# Mutating a nanobody against an Enterococcus universal stress protein

A lone arginine stood out among the acidic and hydrophobic side chains on the helical face of this binding site. The target was a universal stress protein from an unclassified Enterococcus, and the site spanned that helix, the following loop and an adjacent strand.

Target sequence: MNMYEKILVAVDGSKNAELALRHAVALAVKNDAELYILSIIDENAISHSSFAFSKVLAEEKELVRKEMEDHVDYAIDQGLTAVKPIVEIGNPKEYISSSVPTEENVDLIVIGATGKGRLTENAIGTTTNYVVQNAPCNVLVIKE

The binder was a 112-residue nanobody (VHH), which started as: EVQLVESGGGLVQAGGSLRLSCVASGIDISNNIMAWYRQPPGNERDWVATITTKKTAYADSVKGRFTVSRDNAKNTLYLQMNSLEPEDTATYYCWDALNDIWGQGTLVTVSS

Modelled complex:
């Protein structure tokens, strides 16, 4: 029985995001589902002068590109054929909970309990809380 | 301006071979995640093959018969298609995944 057809996983380079990716790939293989791998460069996390901002943004784009290739390679190794990487610049809360799920008609969002930022143990990140409250579909939160 | 242009399609008899080319201009594709898709007449676009800097992958229906490659000096992606079957008839598109750029497509018709 295939419960999901289109699965979105949000990644940001953190350990919890990597674990979320592994779960999402396994679910997509088991359900014969399309997997969307979404990475968002949060412009608000890049706080520099306009001159330094452009350089830092270019470096971040290249890092995300390399990380996304590793994710796609992993999905290929696991036997997943329908993998669509997406990189956006903007607000992670909006892209994960609204824009991408609506545009692609996603029926499951997989996200780590915390992201790249420093949080106390047992805390749920602010992005993850927002996604759980506002997503148009089921959300699977992955804890270490 | 950025574009991908496919060529090399045509009419071929079953058992034959074709090589498709996808020439990129305005972007450098040598480190990009690139893919081939095909759209059979009256059907949705189906995944055919993917190439990263490290790996290639193929749909089960073409595995062993098709090979994706690229020539970085020519900024060109290739799809070598051997042992063609009538079921391979489709318009073939190349795709740059992260830039979300599609080519115009090239038609392949395989007659029995």
């Amino acid at each position: 029985m295939n419960m999901y057809e289109k699965i979105l996983v949000a990644v940001d380079g953190s350990k919890n995001a990597e674990l979320a990716l592994r779960h999402a790939v396994a679910l997509a293989v088991k359900n014969d589902a399309e997997l969307y791998i979404l990475s968002i460069i949060d412009e608000n996390a890049i706080s520099h002068s306009s001159f330094a901002f452009s350089k830092v943004l270019a470096e971040e784009k290249e890092l995300v590109r390399k990380e996304m290739e590793d994710h796609v390679d992993y999905a290929i190794d696991q036997g997943l054929t329908a993998v669509k990487p997406i990189v956006e610049i903007g607000n992670p809360k909006e892209y994960i909970s609204s824009s991408v799920p609506t545009e692609e008609n996603v029926d499951l969002i997989v996200i780590g309990a915390t992201g790249k930022g420093r949080l106390t143990e047992n805390a749920i990140g602010t992005t993850t809380n927002y996604v759980v409250q506002n997503a148009p579909c089921n959300v699977l939160v992955i804890k270490e | 301006e950025v574009q991908l242009v496919e060529s090399g399609g045509g009419l071929v008899q079953a058992g034959g071979s074709l090589r498709l080319s996808c020439v990129a201009s305005g972007i450098d594709i040598s480190n990009n995640i690139m893919a081939w898709y095909r759209q059979p007449p009256g059907n949705e676009r189906d995944w055919v093959a993917t190439i990263t800097t490290k790996k290639t992958a193929y749909a089960d229906s073409v595995k062993g018969r098709f090979t994706v490659s690229r020539d970085n000096a020519k900024n060109t992606l290739y799809l070598q298609m051997n042992s063609l079957e009538p079921e391979d008839t489709a318009t073939y598109y190349c795709w740059d995944a992260l830039n979300d750029i599609w080519g115009q497509g090239t038609l392949v018709t395989v007659s029995s």

Numbering ran sequentially along each chain, without an antibody scheme. On the target, the helical part of the site ran from the arginine, R65, to D77, the loop held T81, and the strand contributed K84 to V87. All structures and binding effects were computed, and none was measured. Each trial put one mutation into the best design so far, called the template, and was compared with it.

## Trial 1: I33→L

With I33→L in CDR1, the binder was predicted to hold the target far less firmly. Isoleucine had rested against E69 and V72 on the target helix, whereas the leucine variant could not be placed reliably. The two side chains are isomers, so shape probably mattered beyond hydrophobicity alone. The starting design remained the template.

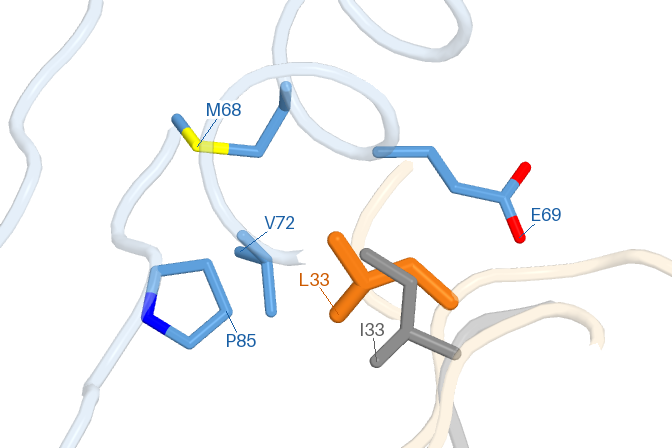
I33→L, with the old side chain in gray, the new one in orange and target residues M68, E69, V72 and P85 in blue. Dashes in these pictures mark polar contacts in a single prediction; the text follows the consensus of the predictions, so the two can differ.

## Trial 2: T52→V

T52→V in CDR2 sharply lowered the predicted affinity and was dropped. Threonine had lain against target E69, V72 and D73 and formed a hydrogen bond to D73. Valine has nearly the same shape, with a methyl in place of the hydroxyl. Losing that polar group was a plausible cause, although the variant gave no dependable binding geometry to inspect.

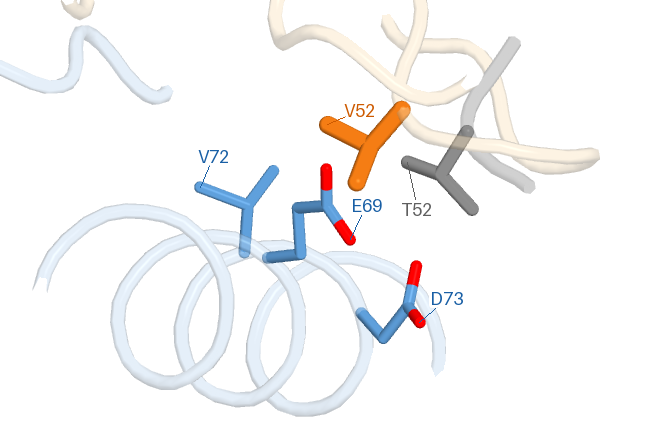
T52→V beside target residues E69, V72 and D73.

## Trial 3: I33→K

Compared with the template, I33→K was predicted to reduce affinity greatly, and isoleucine stayed. This CDR1 position touched target E69, a possible partner for a positive charge, but also the nonpolar V72. The lysine variant had no credible placement on the target. A flexible, charged chain was presumably a poor substitute for compact hydrophobic packing.

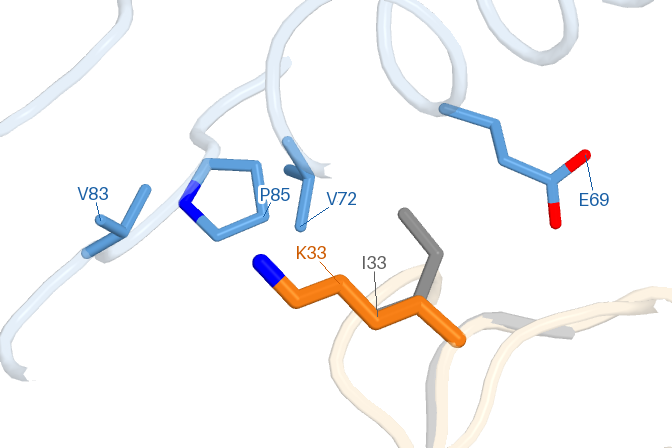
I33→K, laid onto the template's pose, with target residues E69, V72, V83 and P85.

## Trial 4: L98→V

With L98→V in CDR3, the modelled hold on the target was much weaker, so the template was unchanged. Leucine had spanned the target's helix and strand, meeting R65 and M68 on one and P85 on the other. The variant's binding mode was too uncertain to read. Valine is a carbon shorter and may have lacked the reach to bridge those surfaces.

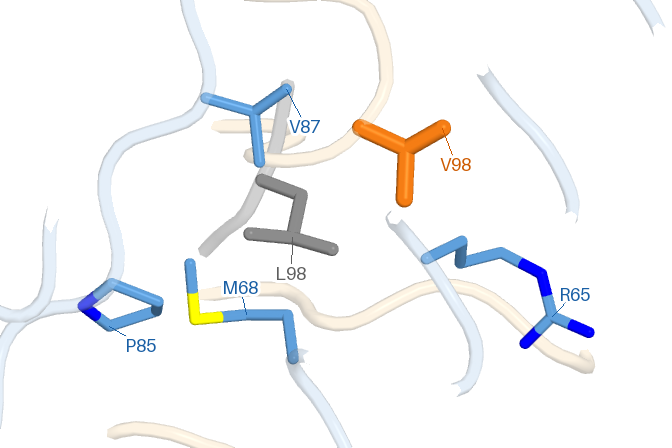
L98→V among target residues R65, M68, P85 and V87.

## Trial 5: L98→Y

L98→Y lowered the computed affinity and was not kept. Tyrosine still leaned on target R65 and reached V87 on the strand, but it gave up leucine's contacts with M68 and P85. The flat ring apparently fitted between helix and strand less well than a branched aliphatic side chain.

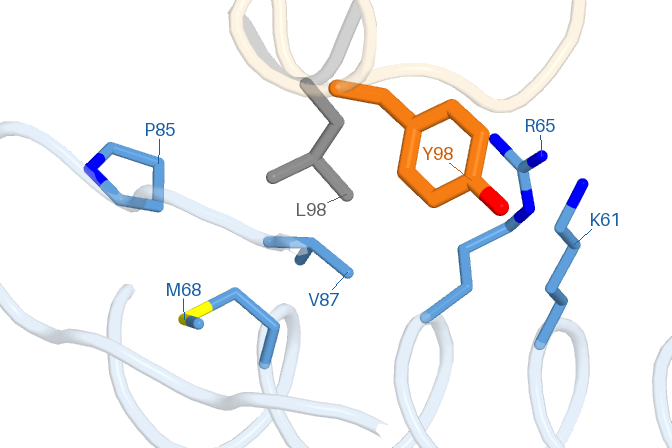
L98→Y with target residues K61, R65, M68, P85 and V87.

## Trial 6: K55→N

Relative to the template, K55→N in CDR2 was predicted to reduce affinity. Lysine had run along target D73 and D77 and made a salt bridge with D77. Asparagine touched target I76 and made a hydrogen bond to D77 instead. A neutral amide probably complemented this acidic end of the helix less well, and lysine was retained.

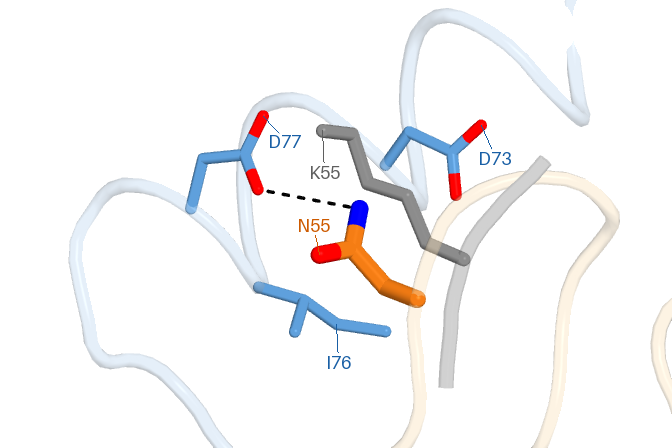
K55→N near target residues D73, I76 and D77.

## Trial 7: N32→D

With N32→D in CDR1, the binder was predicted to hold the target more firmly. Asparagine had only grazed target R65, while the similarly sized but negative aspartate formed a salt bridge with it. The arginine also exchanged partners, gaining a hydrogen bond from binder N99 and losing a backbone hydrogen bond with binder N31. The new charge pair was the likeliest source of the gain, and this variant became the template.

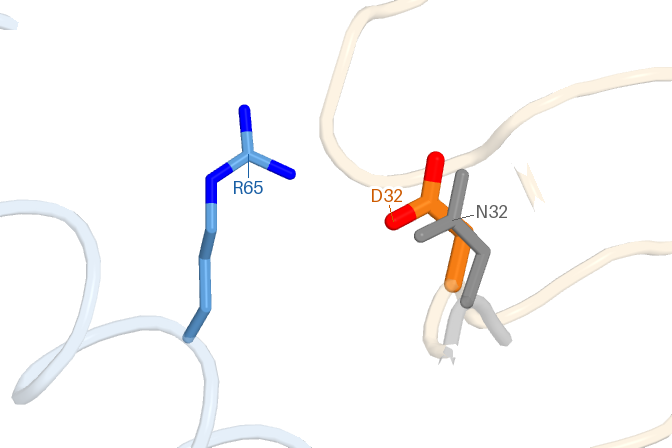
N32→D next to target residue R65.

## Trial 8: I33→L

I33→L, now made alongside D32, cut the predicted affinity severely and was discarded. In this template, isoleucine nestled among target M68, E69, V72 and P85. The leucine variant again produced no trustworthy complex, which suggested that an acid next door did not relax the shape requirement at position 33.

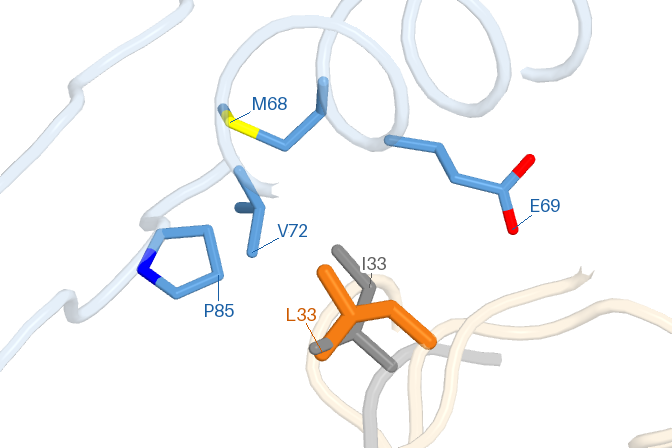
I33→L among target residues M68, E69, V72 and P85.

## Trial 9: I33→V

Compared with the template, I33→V was predicted to weaken binding greatly, and it was not carried forward. Valine kept the contact with target E69 but lost M68, V72 and P85, and binder N99 lost its hydrogen bond to target R65. Valine shares isoleucine's branch at the beta carbon, so branching alone seemed insufficient without the length to reach the nonpolar residues.

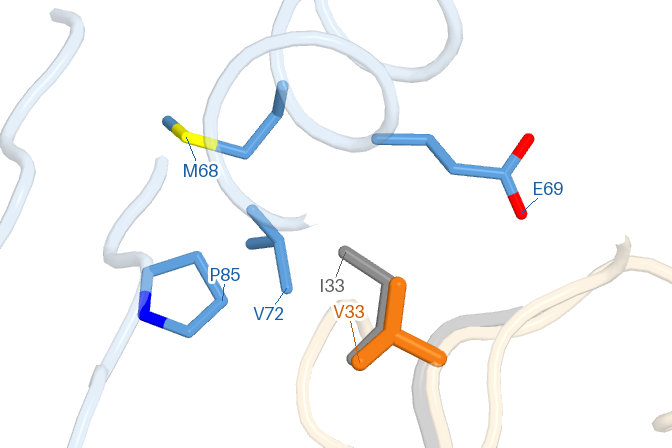
I33→V with target residues M68, E69, V72 and P85.

## Trial 10: T56→W

With T56→W in CDR2, the modelled binder held the target less firmly, and threonine stayed. Both side chains merely brushed target I76, so the large ring added no real packing. Elsewhere, target R65 lost its hydrogen bond with binder N99 and regained the backbone one with binder N31. The contacts at position 56 itself did not explain the decline.

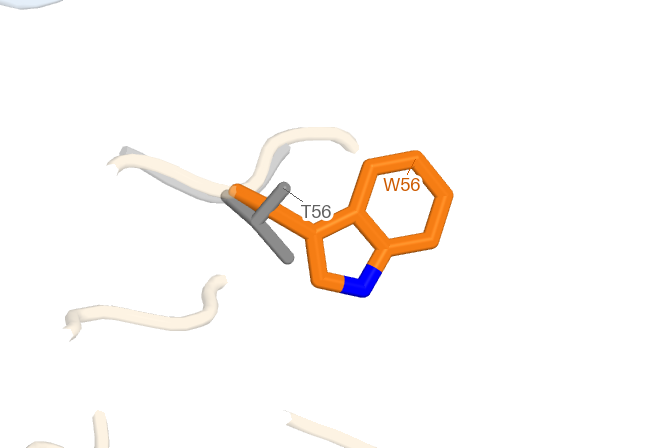
T56→W, with no target residue close enough to be drawn.

## Trial 11: I33→M

I33→M brought a steep fall in computed affinity and was set aside. Methionine preserved the contacts with target M68, V72 and P85 and lost only E69, a change that hardly accounted for so large an effect. Taken with the earlier substitutions, the result pointed to a need for isoleucine's particular combination of length and beta branching.

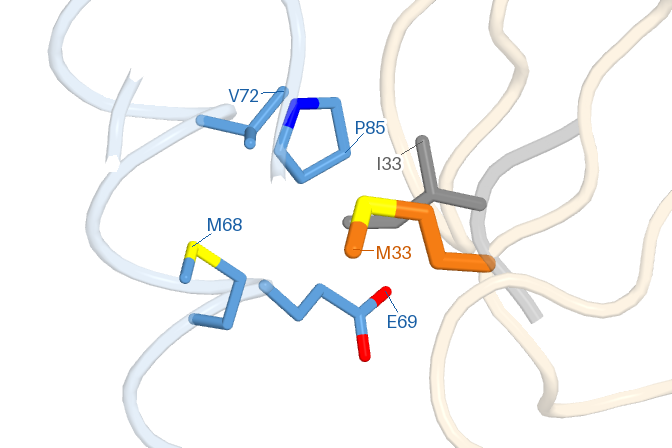
I33→M beside target residues M68, E69, V72 and P85.

## Trial 12: T52→H

Against the template, T52→H was predicted to reduce affinity by a wide margin, so threonine was kept. It had touched target E69 and hydrogen-bonded to D73, whereas the histidine variant could not be positioned with any certainty. Histidine can form hydrogen bonds, but its ring may have been too bulky this close to the helix. Together with the valine result, this suggested that the position needed to be both small and polar.

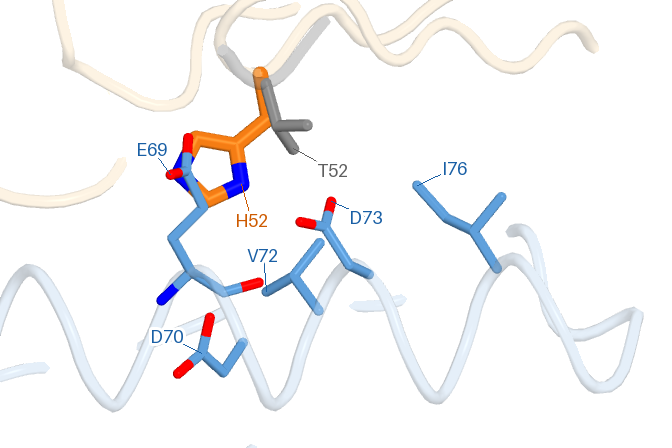
T52→H, laid onto the template's pose, with target residues E69, D70, V72, D73 and I76.

## Trial 13: L98→W

With L98→W, the binder's predicted grip loosened, and leucine remained. Tryptophan kept target R65 and M68 but traded P85 for V87. Elsewhere, binder Y37 lost its contact with target K84, binder K55 its packing against target D77, and binder N99 its hydrogen bond to target R65. Both aromatics tried here had given up P85, and the wider losses suggested that the indole also nudged the binder out of position.

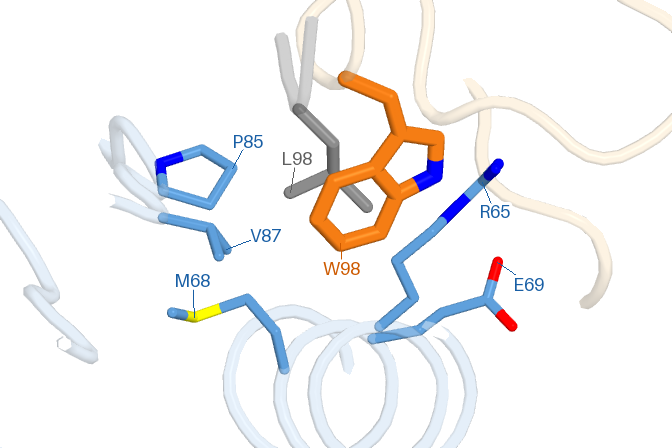
L98→W among target residues R65, M68, E69, P85 and V87.

## Trial 14: K55→S

K55→S greatly lowered the modelled affinity and was dropped. Lysine had stretched across target D73, I76 and D77 and paired its charge with D77. Serine managed only a glancing contact with D73, and the hydrogen bond from binder N99 to target R65 also disappeared. Unlike asparagine, serine seemed too short to salvage any interaction with I76 or D77.

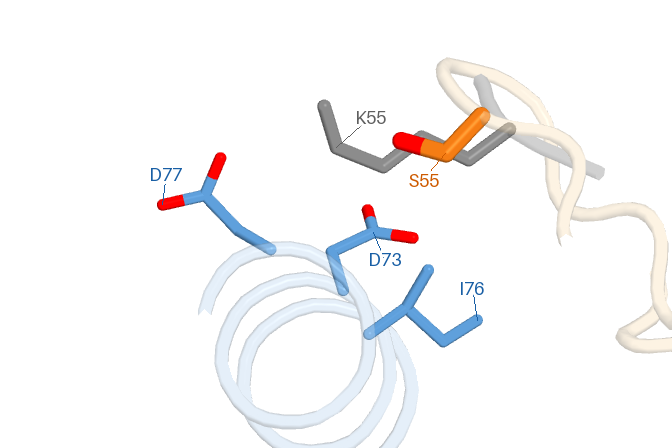
K55→S near target residues D73, I76 and D77.

## Trial 15: D32→E

Compared with the template, D32→E was predicted to enhance affinity for the target. Both acids formed a salt bridge with target R65, so the contacts alone did not explain the difference. Glutamate's extra methylene may have let the charges meet in a more relaxed geometry. The E32 variant became the template.

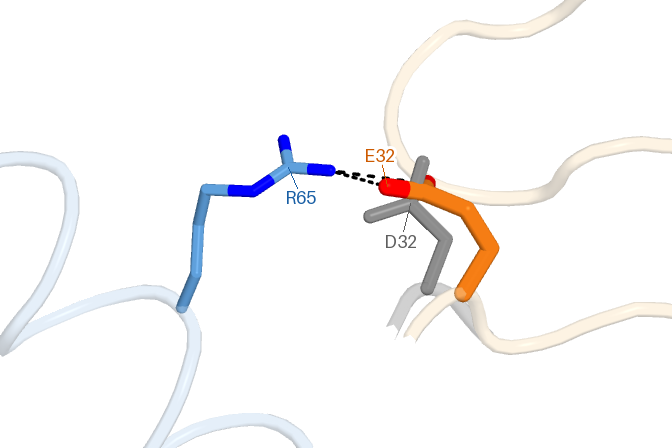
D32→E next to target residue R65.

## Trial 16: K55→R

With K55→R, the binder was predicted to hold the target less firmly, and lysine stayed. Arginine reproduced the contacts with target D73, I76 and D77, including the salt bridge to D77. At the other end of the site, however, binder E32 lost its salt bridge to target R65, which made a backbone hydrogen bond with binder N31 instead. The larger guanidinium group may have shifted the binder enough to break that distant pair.

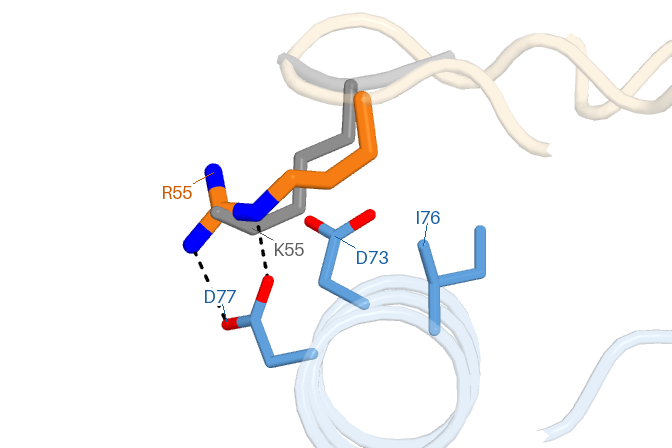
K55→R beside target residues D73, I76 and D77.

## Trial 17: T53→L

T53→L in CDR2 lowered the predicted affinity and was not adopted. Threonine had sat against target E69 and hydrogen-bonded to it through both backbone and side chain. Leucine scarcely reached E69, and neighbouring binder T52 lost its packing against the same glutamate. A larger side chain without a hydroxyl probably disturbed the loop's close fit around that acid.

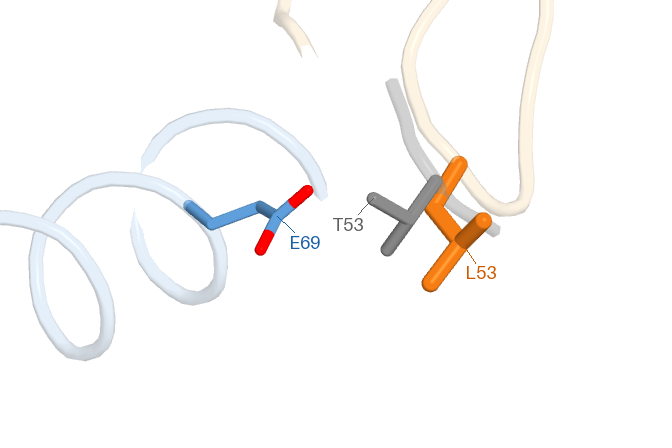
T53→L with target residue E69.

## The best design

The best design came from trial 15 and differed from the start only by N32→E, reached by way of aspartate. It was predicted to bind more strongly than the starting nanobody, with moderate confidence in the modelled interface.

Final sequence: EVQLVESGGGLVQAGGSLRLSCVASGIDISNEIMAWYRQPPGNERDWVATITTKKTAYADSVKGRFTVSRDNAKNTLYLQMNSLEPEDTATYYCWDALNDIWGQGTLVTVSS

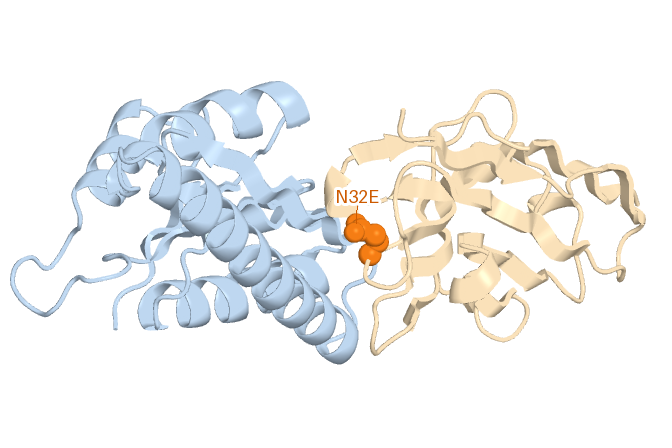
The whole final complex, with the target in pale blue, the binder in pale orange and the side chain from N32→E as orange spheres.

## What this target wanted from a binder

The predictions favored complementary charges at both ends of the target helix. Binder position 32 did best with an acid facing target R65, and better with glutamate than aspartate. Position 55 did best with lysine facing target D77, ahead of shorter neutral residues and even arginine. Between them, the small hydroxyl-bearing binder residues T52 and T53 were favored as hydrogen-bond partners for target D73 and E69, respectively.

The nonpolar surface around target M68, V72 and P85 favored closely fitting aliphatic side chains, namely isoleucine at binder position 33 and leucine at 98. The final model also paired binder K54 with target D70, and placed binder Y37 and W95 against target K84. Binder W47, A57 and A97 met target T81, I76 and P85, respectively. None of these supporting positions was varied, so their preferences remained unknown.

The predictions argued against replacing I33 even conservatively, shortening L98 or making it aromatic, putting nonpolar or bulky residues at 52 or 53, and adding a large ring at the peripheral position 56. They favored preserving the existing packing and giving the target's arginine an acidic partner.